# Reshaping a Three-Helix Minibinder Against a DUF3494 Domain

The target is a bacterial DUF3494 domain-containing protein, and the binder is a 74-residue minibinder.

Target sequence: MSARADDPSAVSVQDAAGGCAFVNAPIVTTFFIDGCTSVFGICTAGTIDSGMLEGSTQFTLLTLGPGDLPDQLVYSGQLVITASGGALTINDSGALNPDATYFEIDSIASGTGDFVNAAGTLFSSGTSTTTGFEGTIAGRICLLPTDQTN

Starting binder sequence: MKTLKERVEELEKELLEGIAIEKKKASPETIAQYDMIEYLVKKIANSKEIDDEEKFAGLQFLKGQFKRVYKAAQ

The two are predicted to dock like this:
């Protein structure tokens, strides 16, 4: 029973296309009007302050409606993160509570550059501010092997 | 018993009237924040692309945003 089952050779050979990395960083955003394509007119632009996804964000609100709890809103939108290595396009959904807190789940839809085969789910939580939102974004991003049909 | 459309209209009116009052007292920076909220209230309330439930949810969010800006300006 001596399988240090974390066999190093399995990591180096089978993961030549990449592996997984942890993200945990501050995110701060500001509402913008000019260039916002949301049917609600609600968009934000912001920054992720550190780590692999350090860079800029753009969020476009797509749907908004009542949640299951009193005065709670539930939403969906598109989040684009642009980092030095490439960009991620993310299906963003979450809830906004009457105490100004939010929690959201960010499902990676596609990527470019270093992120072309990225997959994973991120979680963001924080609060509304007078100019936008502030919080953290965290989770695990994995680079999947390249599809043979590409 | 108010319809959803009537609730949307009441919330729109409440927000626009409150913003108009507070803008008269506000600093230039705070006026810019109220102007953005006012713009969004009108865009959402007059939209032909979203239904009344979505309008009400949008205005409910903007009411929260108006309260945050008002509280910070005190």
């Amino acid at each position: 029973m001596s399988a240090r089952a974390d066999d190093p050779s399995a990591v180096s050979v089978q993961d030549a296309a990449g592996g997984c990395a942890f993200v945990n960083a501050p995110i701060v955003t500001t509402f913008f009007i000019d260039g916002c394509t949301s049917v609600f007119g609600i968009c934000t632009a912001g920054t992720i302050d550190s780590g692999m996804l350090e860079g800029s964000t753009q969020f476009t609100l797509l749907t908004l409606g009542p949640g299951d709890l009193p005065d709670q809103l539930v939403y969906s939108g598109q989040l684009v993160i642009t980092a030095s290595g490439g960009a991620l396009t993310i299906n963003d959904s979450g809830a906004l509570n009457p105490d100004a807190t939010y929690f959201e789940i960010d499902s990676i839809a596609s990527g470019t550059g270093d992120f072309v085969n990225a997959a994973g789910t991120l979680f963001s939580s924080g609060t509304s501010t007078t100019t936008g939102f502030e919080g953290t974004i965290a989770g695990r991003i994995c680079l999947l092997p390249t599809d043979q049909t590409n | 018993m108010k319809t959803l459309k009537e609730r949307v209209e009441e919330l729109e009116k409440e927000l626009l009237e409150g913003i108009a009052i507070e803008k008269k007292k506000a600093s230039p920076e705070t006026i810019a924040q109220y102007d953005m909220i006012e713009y969004l209230v009108k865009k959402i309330a007059n939209s032909k692309e979203i239904d009344d439930e979505e309008k009400f949810a949008g205005l409910q969010f903007l009411k929260g945003q108006f309260k945050r800006v008002y509280k910070a300006a005190q």

All structures and verdicts here are computed; no measured affinity supports them.

## The site

The target offers a mostly greasy surface. Its strands contribute F31, I42, L64, G65, L73, L96, A100, S128 and F133, and its loops add I33, S38, V39, F40, G41, D71 and T129 to T131.

The binder meets it with helices 2 and 3 and the loop between them. From helix 2, M36, Y39, L40, K43 and I44 cover target residues F31, I33, F40 and G41, while Q33 hydrogen-bonds to target T130. In the loop, I50 rests on target V39 and F40. From helix 3, F61 sits among target F31, I42, L96 and F133, A57 lies against target L64 and G65, and Q65 hydrogen-bonds to the backbone of target T129 and T130.

Each step makes its replacements on the baseline, the best design so far.

## L40F and F61Y

Q: Estimate whether L40F and F61Y together improve, impair, or maintain predicted binding.

A: Likely impair, and by a large margin; the baseline stays. In the baseline, binder L40 touches target I33 and G41, and F61 fills the greasy patch of F31, I42, L96 and F133. The model gives no trustworthy placement for the pair. One plausible reason is that Y61 brings a polar hydroxyl into that greasy patch, though L40F may share the blame.

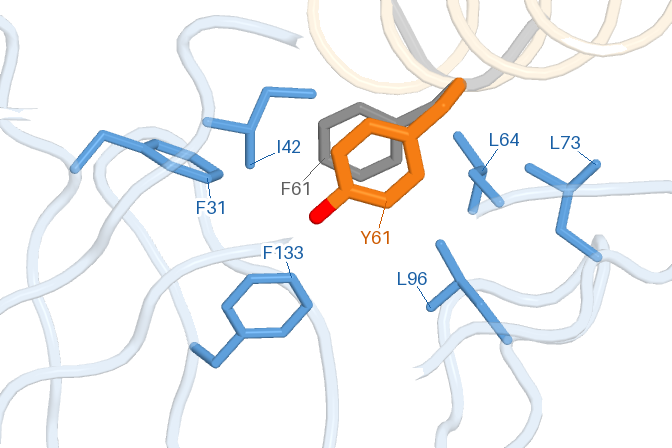
Binder edit F61Y, old side chain gray and new one orange, laid onto the earlier design's pose beside target residues F31, I42, L64, L73, L96 and F133 in blue. In every panel, a dashed line is a polar contact in that particular model; a bond that most other predictions lack is treated as absent in the text.

## K43R and Q65R

Q: Is the combination of K43R and Q65R a predicted upgrade?

A: No, a large predicted downgrade; the baseline stays. Binder K43 lies along target F40 and G41; R43 instead hydrogen-bonds to the backbone of S38. Q65 touches F31 and hydrogen-bonds to the backbone of T129 and T130; R65 keeps only F31. Binder Q33 also loses its bond to T130. The lost polar contacts probably outweigh the one gained.

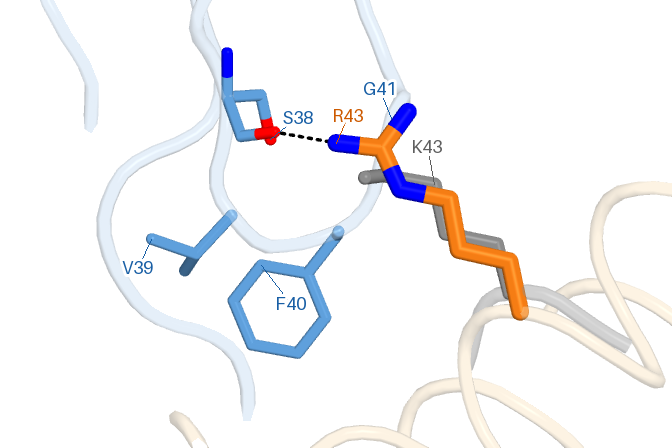
Binder edit K43R near target residues S38, V39, F40 and G41.

## I50L and A57L

Q: What's the predicted binding outcome of I50L with A57L?

A: A large reduction; the baseline stays. Loop residue I50 covers target V39 and F40, while A57, on helix 3, sits close against L64 and G65. The modelled complex is too uncertain to read new contacts. L57 is bulkier than alanine, so crowding is a reasonable suspicion, but this pair cannot separate the two replacements.

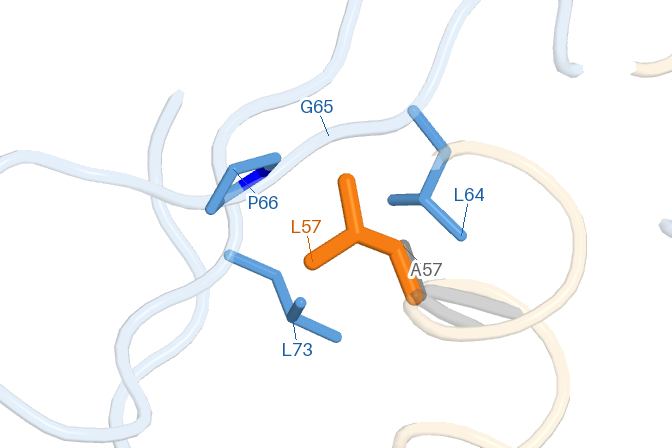
Binder edit A57L, laid onto the earlier design's pose, with target residues L64, G65, P66 and L73.

## I50L and K67N

Q: Do I50L and K67N confer improved predicted recognition of the target?

A: Yes, recognition is predicted to improve, and both replacements enter the baseline. Binder L50 keeps the contacts of I50 with target V39 and F40, one greasy side chain standing in for another. Position 67, on helix 3, has no steady target contact before or after. The contacts therefore don't show where the gain comes from.

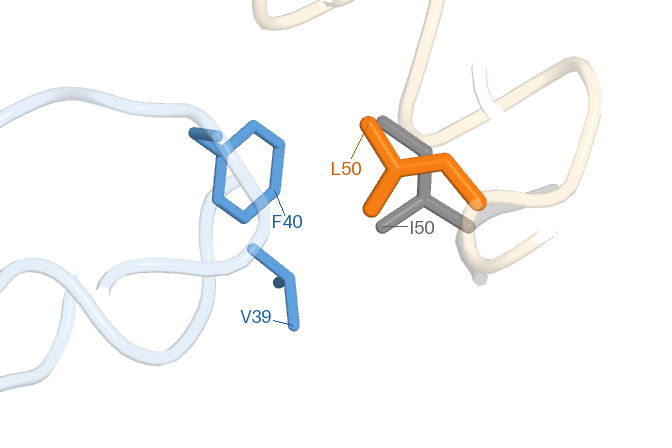
Binder edit I50L beside target residues V39 and F40.

## G58R and Q60E

Q: State whether G58R with Q60E is favourable or unfavourable for predicted binding.

A: Unfavourable, by a large margin; the baseline stays. On helix 3, G58 only grazes target F40 and L64, and Q60 lies against L73. The model finds no dependable pose for the altered pair. R58 puts a long, charged chain where there was none, and E60 adds a negative charge near a greasy residue; either could plausibly hurt.

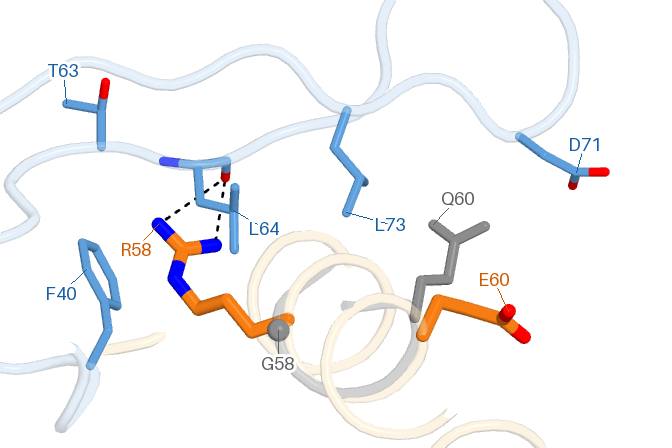
Binder edits G58R and Q60E near target residues F40, T63, L64, D71 and L73.

## E49Q and R68H

Q: Is predicted binding to the target preserved, improved, or reduced following E49Q and R68H?

A: Reduced, though less drastically than a collapse of the interface; the baseline stays. Loop residue 49 makes the same glancing contact with target V39 either way. On helix 3, R68 touches S128 and T129; H68 keeps both, adds T130 and hydrogen-bonds to the backbone of S128. The contacts look richer, so they don't explain the loss.

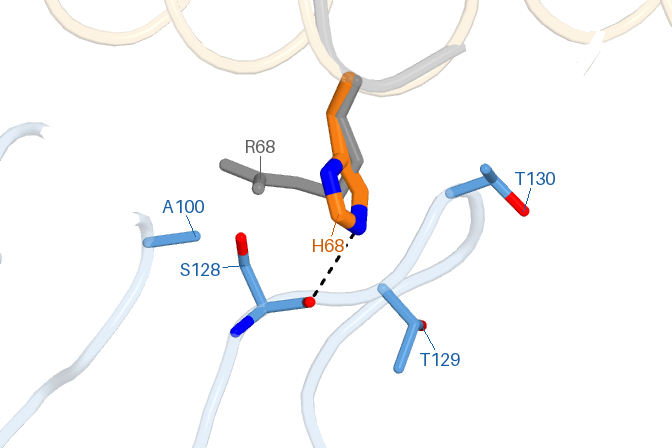
Binder edit R68H near target residues A100, S128, T129 and T130.

## L40I and K43E

Q: Estimate whether L40I and K43E improve, impair, or maintain predicted binding.

A: Likely impair, by a large margin; the baseline stays. These helix 2 neighbours share target G41, with L40 also on I33 and K43 also on F40. No reliable arrangement emerges for the new pair. K43E reverses a charge, which may matter, but K43R kept the charge and also belonged to a losing pair, so charge alone is not a full account.

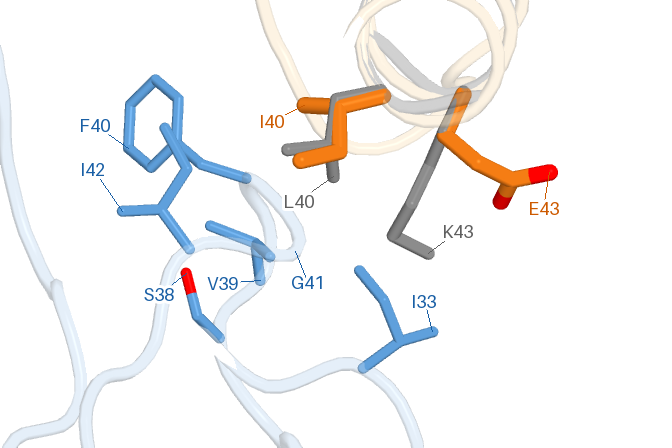
Binder edits L40I and K43E, laid onto the earlier design's pose, with target residues I33, S38, V39, F40, G41 and I42.

## M36W and V69L

Q: Is M36W with V69L a predicted upgrade?

A: No, a large predicted downgrade; the baseline stays. Binder M36, on helix 2, covers target F31 and I33; V69, on helix 3, touches T130. The new pose is not trustworthy. Both replacements are larger and still greasy, so size may be the difficulty rather than lost greasiness, but which one matters is unresolved.

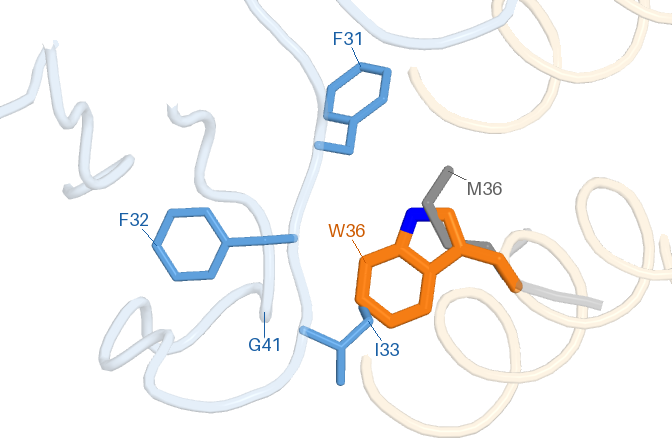
Binder edit M36W, laid onto the earlier design's pose, with target residues F31, F32, I33 and G41.

## Q33V and K43D

Q: What's the predicted binding outcome of Q33V with K43D?

A: A large reduction; the baseline stays. Binder Q33 gives up its hydrogen bond to target T130, and V33 finds no steady partner. K43 leaves F40 and G41, and D43 likewise settles on nothing. The whole binder shifts, and Q65 loses its bond to the backbone of T130. Valine's side chain cannot hydrogen-bond, which probably contributes.

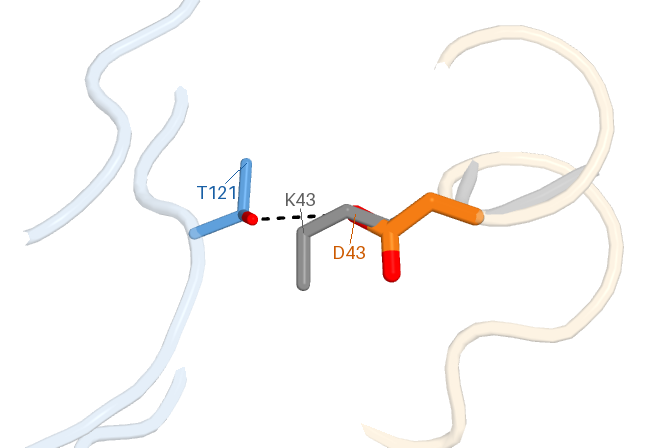
Binder edit K43D near target residue T121, with the old binder laid onto the new pose.

## Y39M and A57M

Q: Do Y39M and A57M confer improved predicted recognition of the target?

A: No, recognition is predicted to worsen greatly; the baseline stays. Binder M39 still rests on target I33, as Y39 does. M57 keeps L64 and G65 and adds P66, yet nearby F61 trades F133 for L73. The larger M57 may disturb F61's fit, which would agree with the poor result of the pair containing A57L, but Y39M is not cleared.

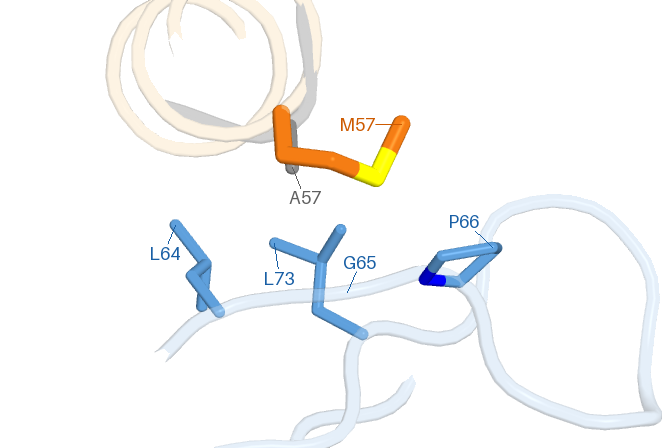
Binder edit A57M with target residues L64, G65, P66 and L73.

## Q33F and L50Y

Q: State whether Q33F with L50Y is favourable or unfavourable for predicted binding.

A: Unfavourable, by a large margin; the baseline stays. Binder Q33 hydrogen-bonds to target T130, and L50 covers V39 and F40. The model cannot place the new pair with confidence. F33 has no side-chain group to replace the hydrogen bond, a likely cost, while Y50 brings a bulkier, partly polar ring to the loop.

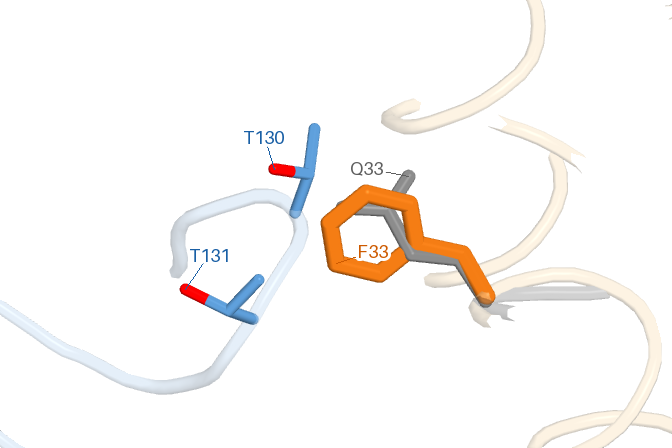
Binder edit Q33F, laid onto the earlier design's pose, with target residues T130 and T131.

## Q33E and F61K

Q: Is predicted binding to the target preserved, improved, or reduced following Q33E and F61K?

A: Reduced, by a large margin; the baseline stays. Q33 again starts from its bond to target T130, and F61 from its greasy surroundings of F31, I42, L96 and F133. The resulting complex is too doubtful to interpret. K61 would bring a positive charge among those greasy residues, a probable penalty, though Q33E may add to it.

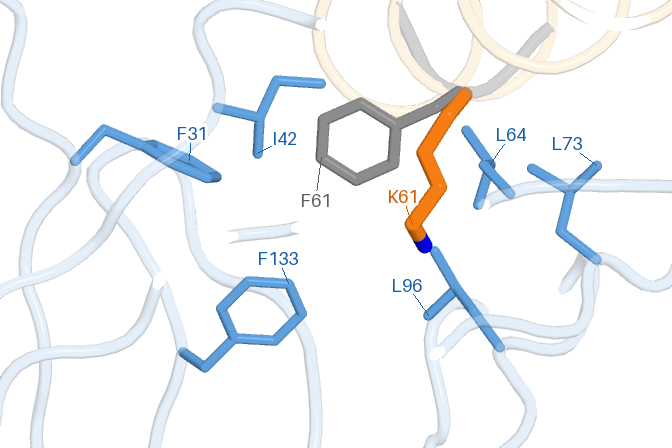
Binder edit F61K, laid onto the earlier design's pose, with target residues F31, I42, L64, L73, L96 and F133.

## Q33K and R68I

Q: Estimate whether Q33K and R68I improve, impair, or maintain predicted binding.

A: Likely maintain it; the baseline stays, and neither replacement is carried forward. Binder K33 keeps the hydrogen bond to target T130 and also touches T130 and T131. I68 gives up S128, holds T129 and gains A100 and T130. Lysine can still hydrogen-bond, which may be why position 33 tolerates it here.

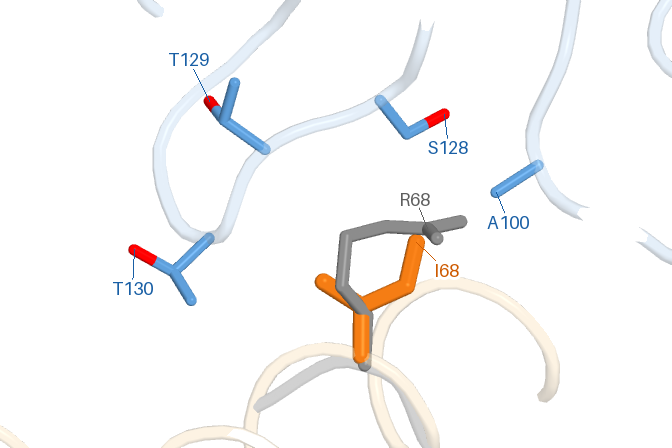
Binder edit R68I with target residues A100, S128, T129 and T130.

## K43R and L50E

Q: Is K43R with L50E a predicted upgrade?

A: No, a large predicted downgrade; the baseline stays. Binder K43 rests on target F40 and G41, and L50 on V39 and F40, so both replacements fall around the same loop. No credible pose results. E50 swaps a greasy side chain for a charged one beside greasy residues, a likely cost, while K43R is again in a losing pair.

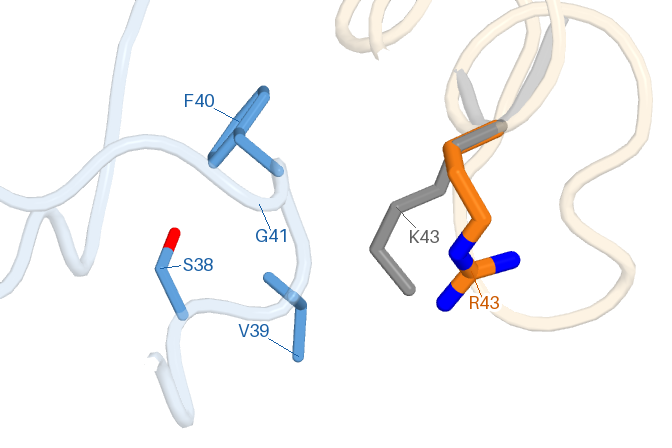
Binder edit K43R, laid onto the earlier design's pose, with target residues S38, V39, F40 and G41.

## M36F and R68I

Q: What's the predicted binding outcome of M36F with R68I?

A: An improvement, and both replacements enter the baseline. Binder F36 keeps M36's contacts with target F31 and I33. I68 keeps R68's S128 and T129 and adds A100 and T130. Q33 gains T131, while L40 lets go of I33. The greasy I68 probably suits A100 better than a charged arginine, but the gain belongs to the pair.

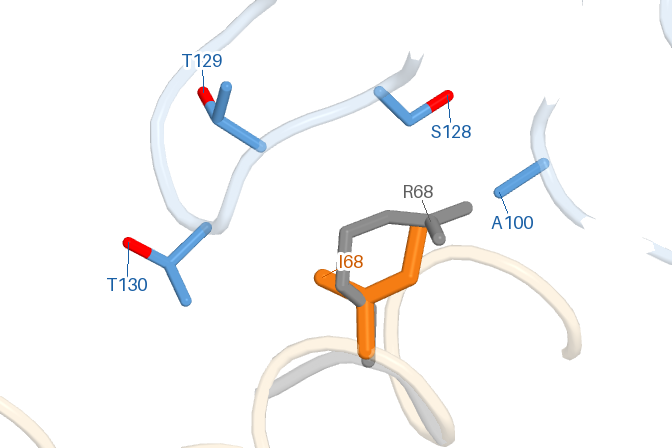
Binder edit R68I beside target residues A100, S128, T129 and T130.

## M1G and Q33K

Q: Do M1G and Q33K confer improved predicted recognition of the target?

A: No, recognition is predicted to worsen greatly; the baseline stays. Binder M1, near the chain's start, has no steady target contact, and Q33 holds T130 and T131. The new pose is unreliable. Since K33 is tolerated alongside R68I in an earlier step, the contacts leave this drop unexplained.

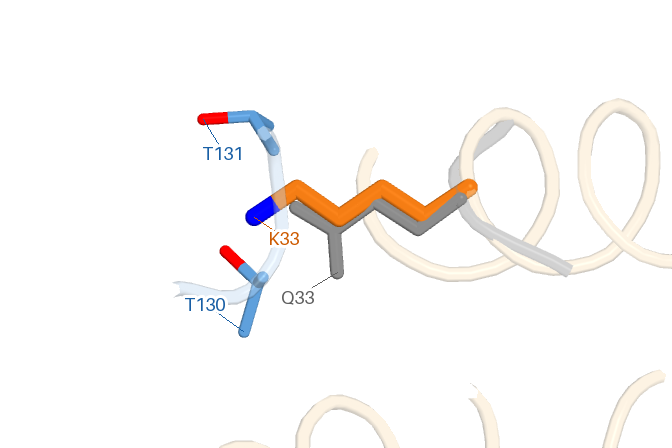
Binder edit Q33K, laid onto the earlier design's pose, with target residues T130 and T131.

## L50R and V69W

Q: State whether L50R with V69W is favourable or unfavourable for predicted binding.

A: Unfavourable, by a large margin; the baseline stays. Binder L50 covers target V39 and F40, and V69 touches T130. The model offers no firm placement for the replacements. R50 puts a charge against greasy loop residues, and W69 is far bulkier than valine; either may be responsible.

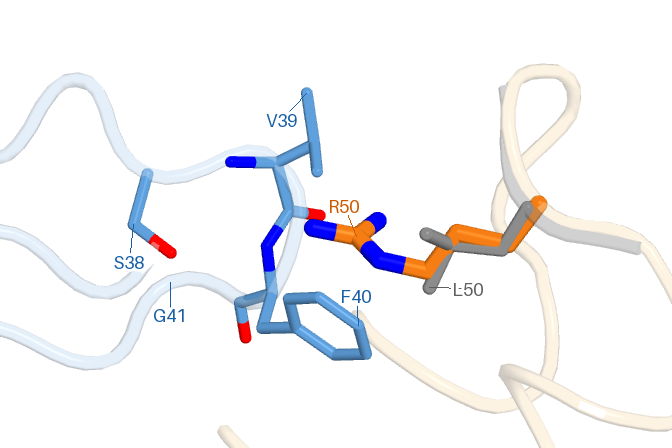
Binder edit L50R, laid onto the earlier design's pose, with target residues S38, V39, F40 and G41.

## The best design

The overall best carries I50L, K67N, M36F and R68I, and is predicted to be far better than the start.

Final binder sequence: MKTLKERVEELEKELLEGIAIEKKKASPETIAQYDFIEYLVKKIANSKELDDEEKFAGLQFLKGQFNIVYKAAQ

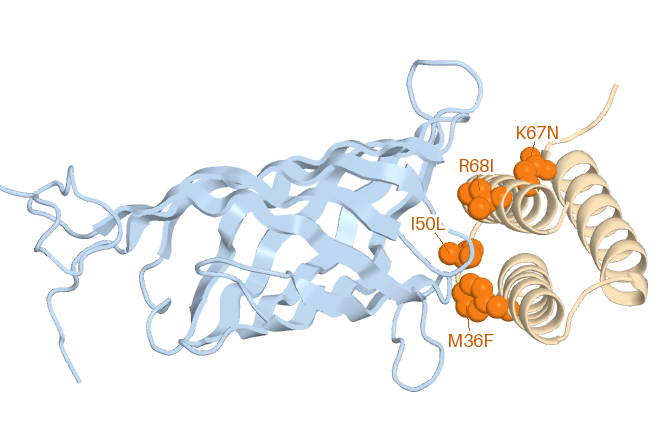
The whole final complex, target pale blue and binder pale orange, with the side chains that differ from the start as orange spheres.

## What this target wants from a binder

The predictions favor a greasy core. Position 61 needs to face target F31, I42, L96 and F133, and phenylalanine is the choice to keep: pairs containing tyrosine or lysine there fare badly. Position 36 accepts phenylalanine over target F31 and I33, whereas tryptophan appears only in a losing pair. Position 50 wants a greasy, aliphatic side chain over V39 and F40; leucine serves, and pairs bringing tyrosine, glutamate or arginine do poorly.

Small is the safer option at position 57, against target L64 and G65, since pairs with leucine or methionine there both lose. Valine is likewise worth keeping at 69. At 68, isoleucine works beside A100 and the threonines, although its own share of the gain is not isolated.

The polar edge matters too. Position 33 favors a side chain that can hydrogen-bond to target T130: glutamine is the steady choice, and lysine gives mixed results. Glutamine at 65 is best left to bond with the backbone of T129 and T130. Lysine at 43 is also best kept, as every pair replacing it loses, even with arginine.

Avoid charge against the greasy loop and added bulk in close-fitting places. Because the replacements come in pairs, most of these lessons are strong hints rather than isolated effects.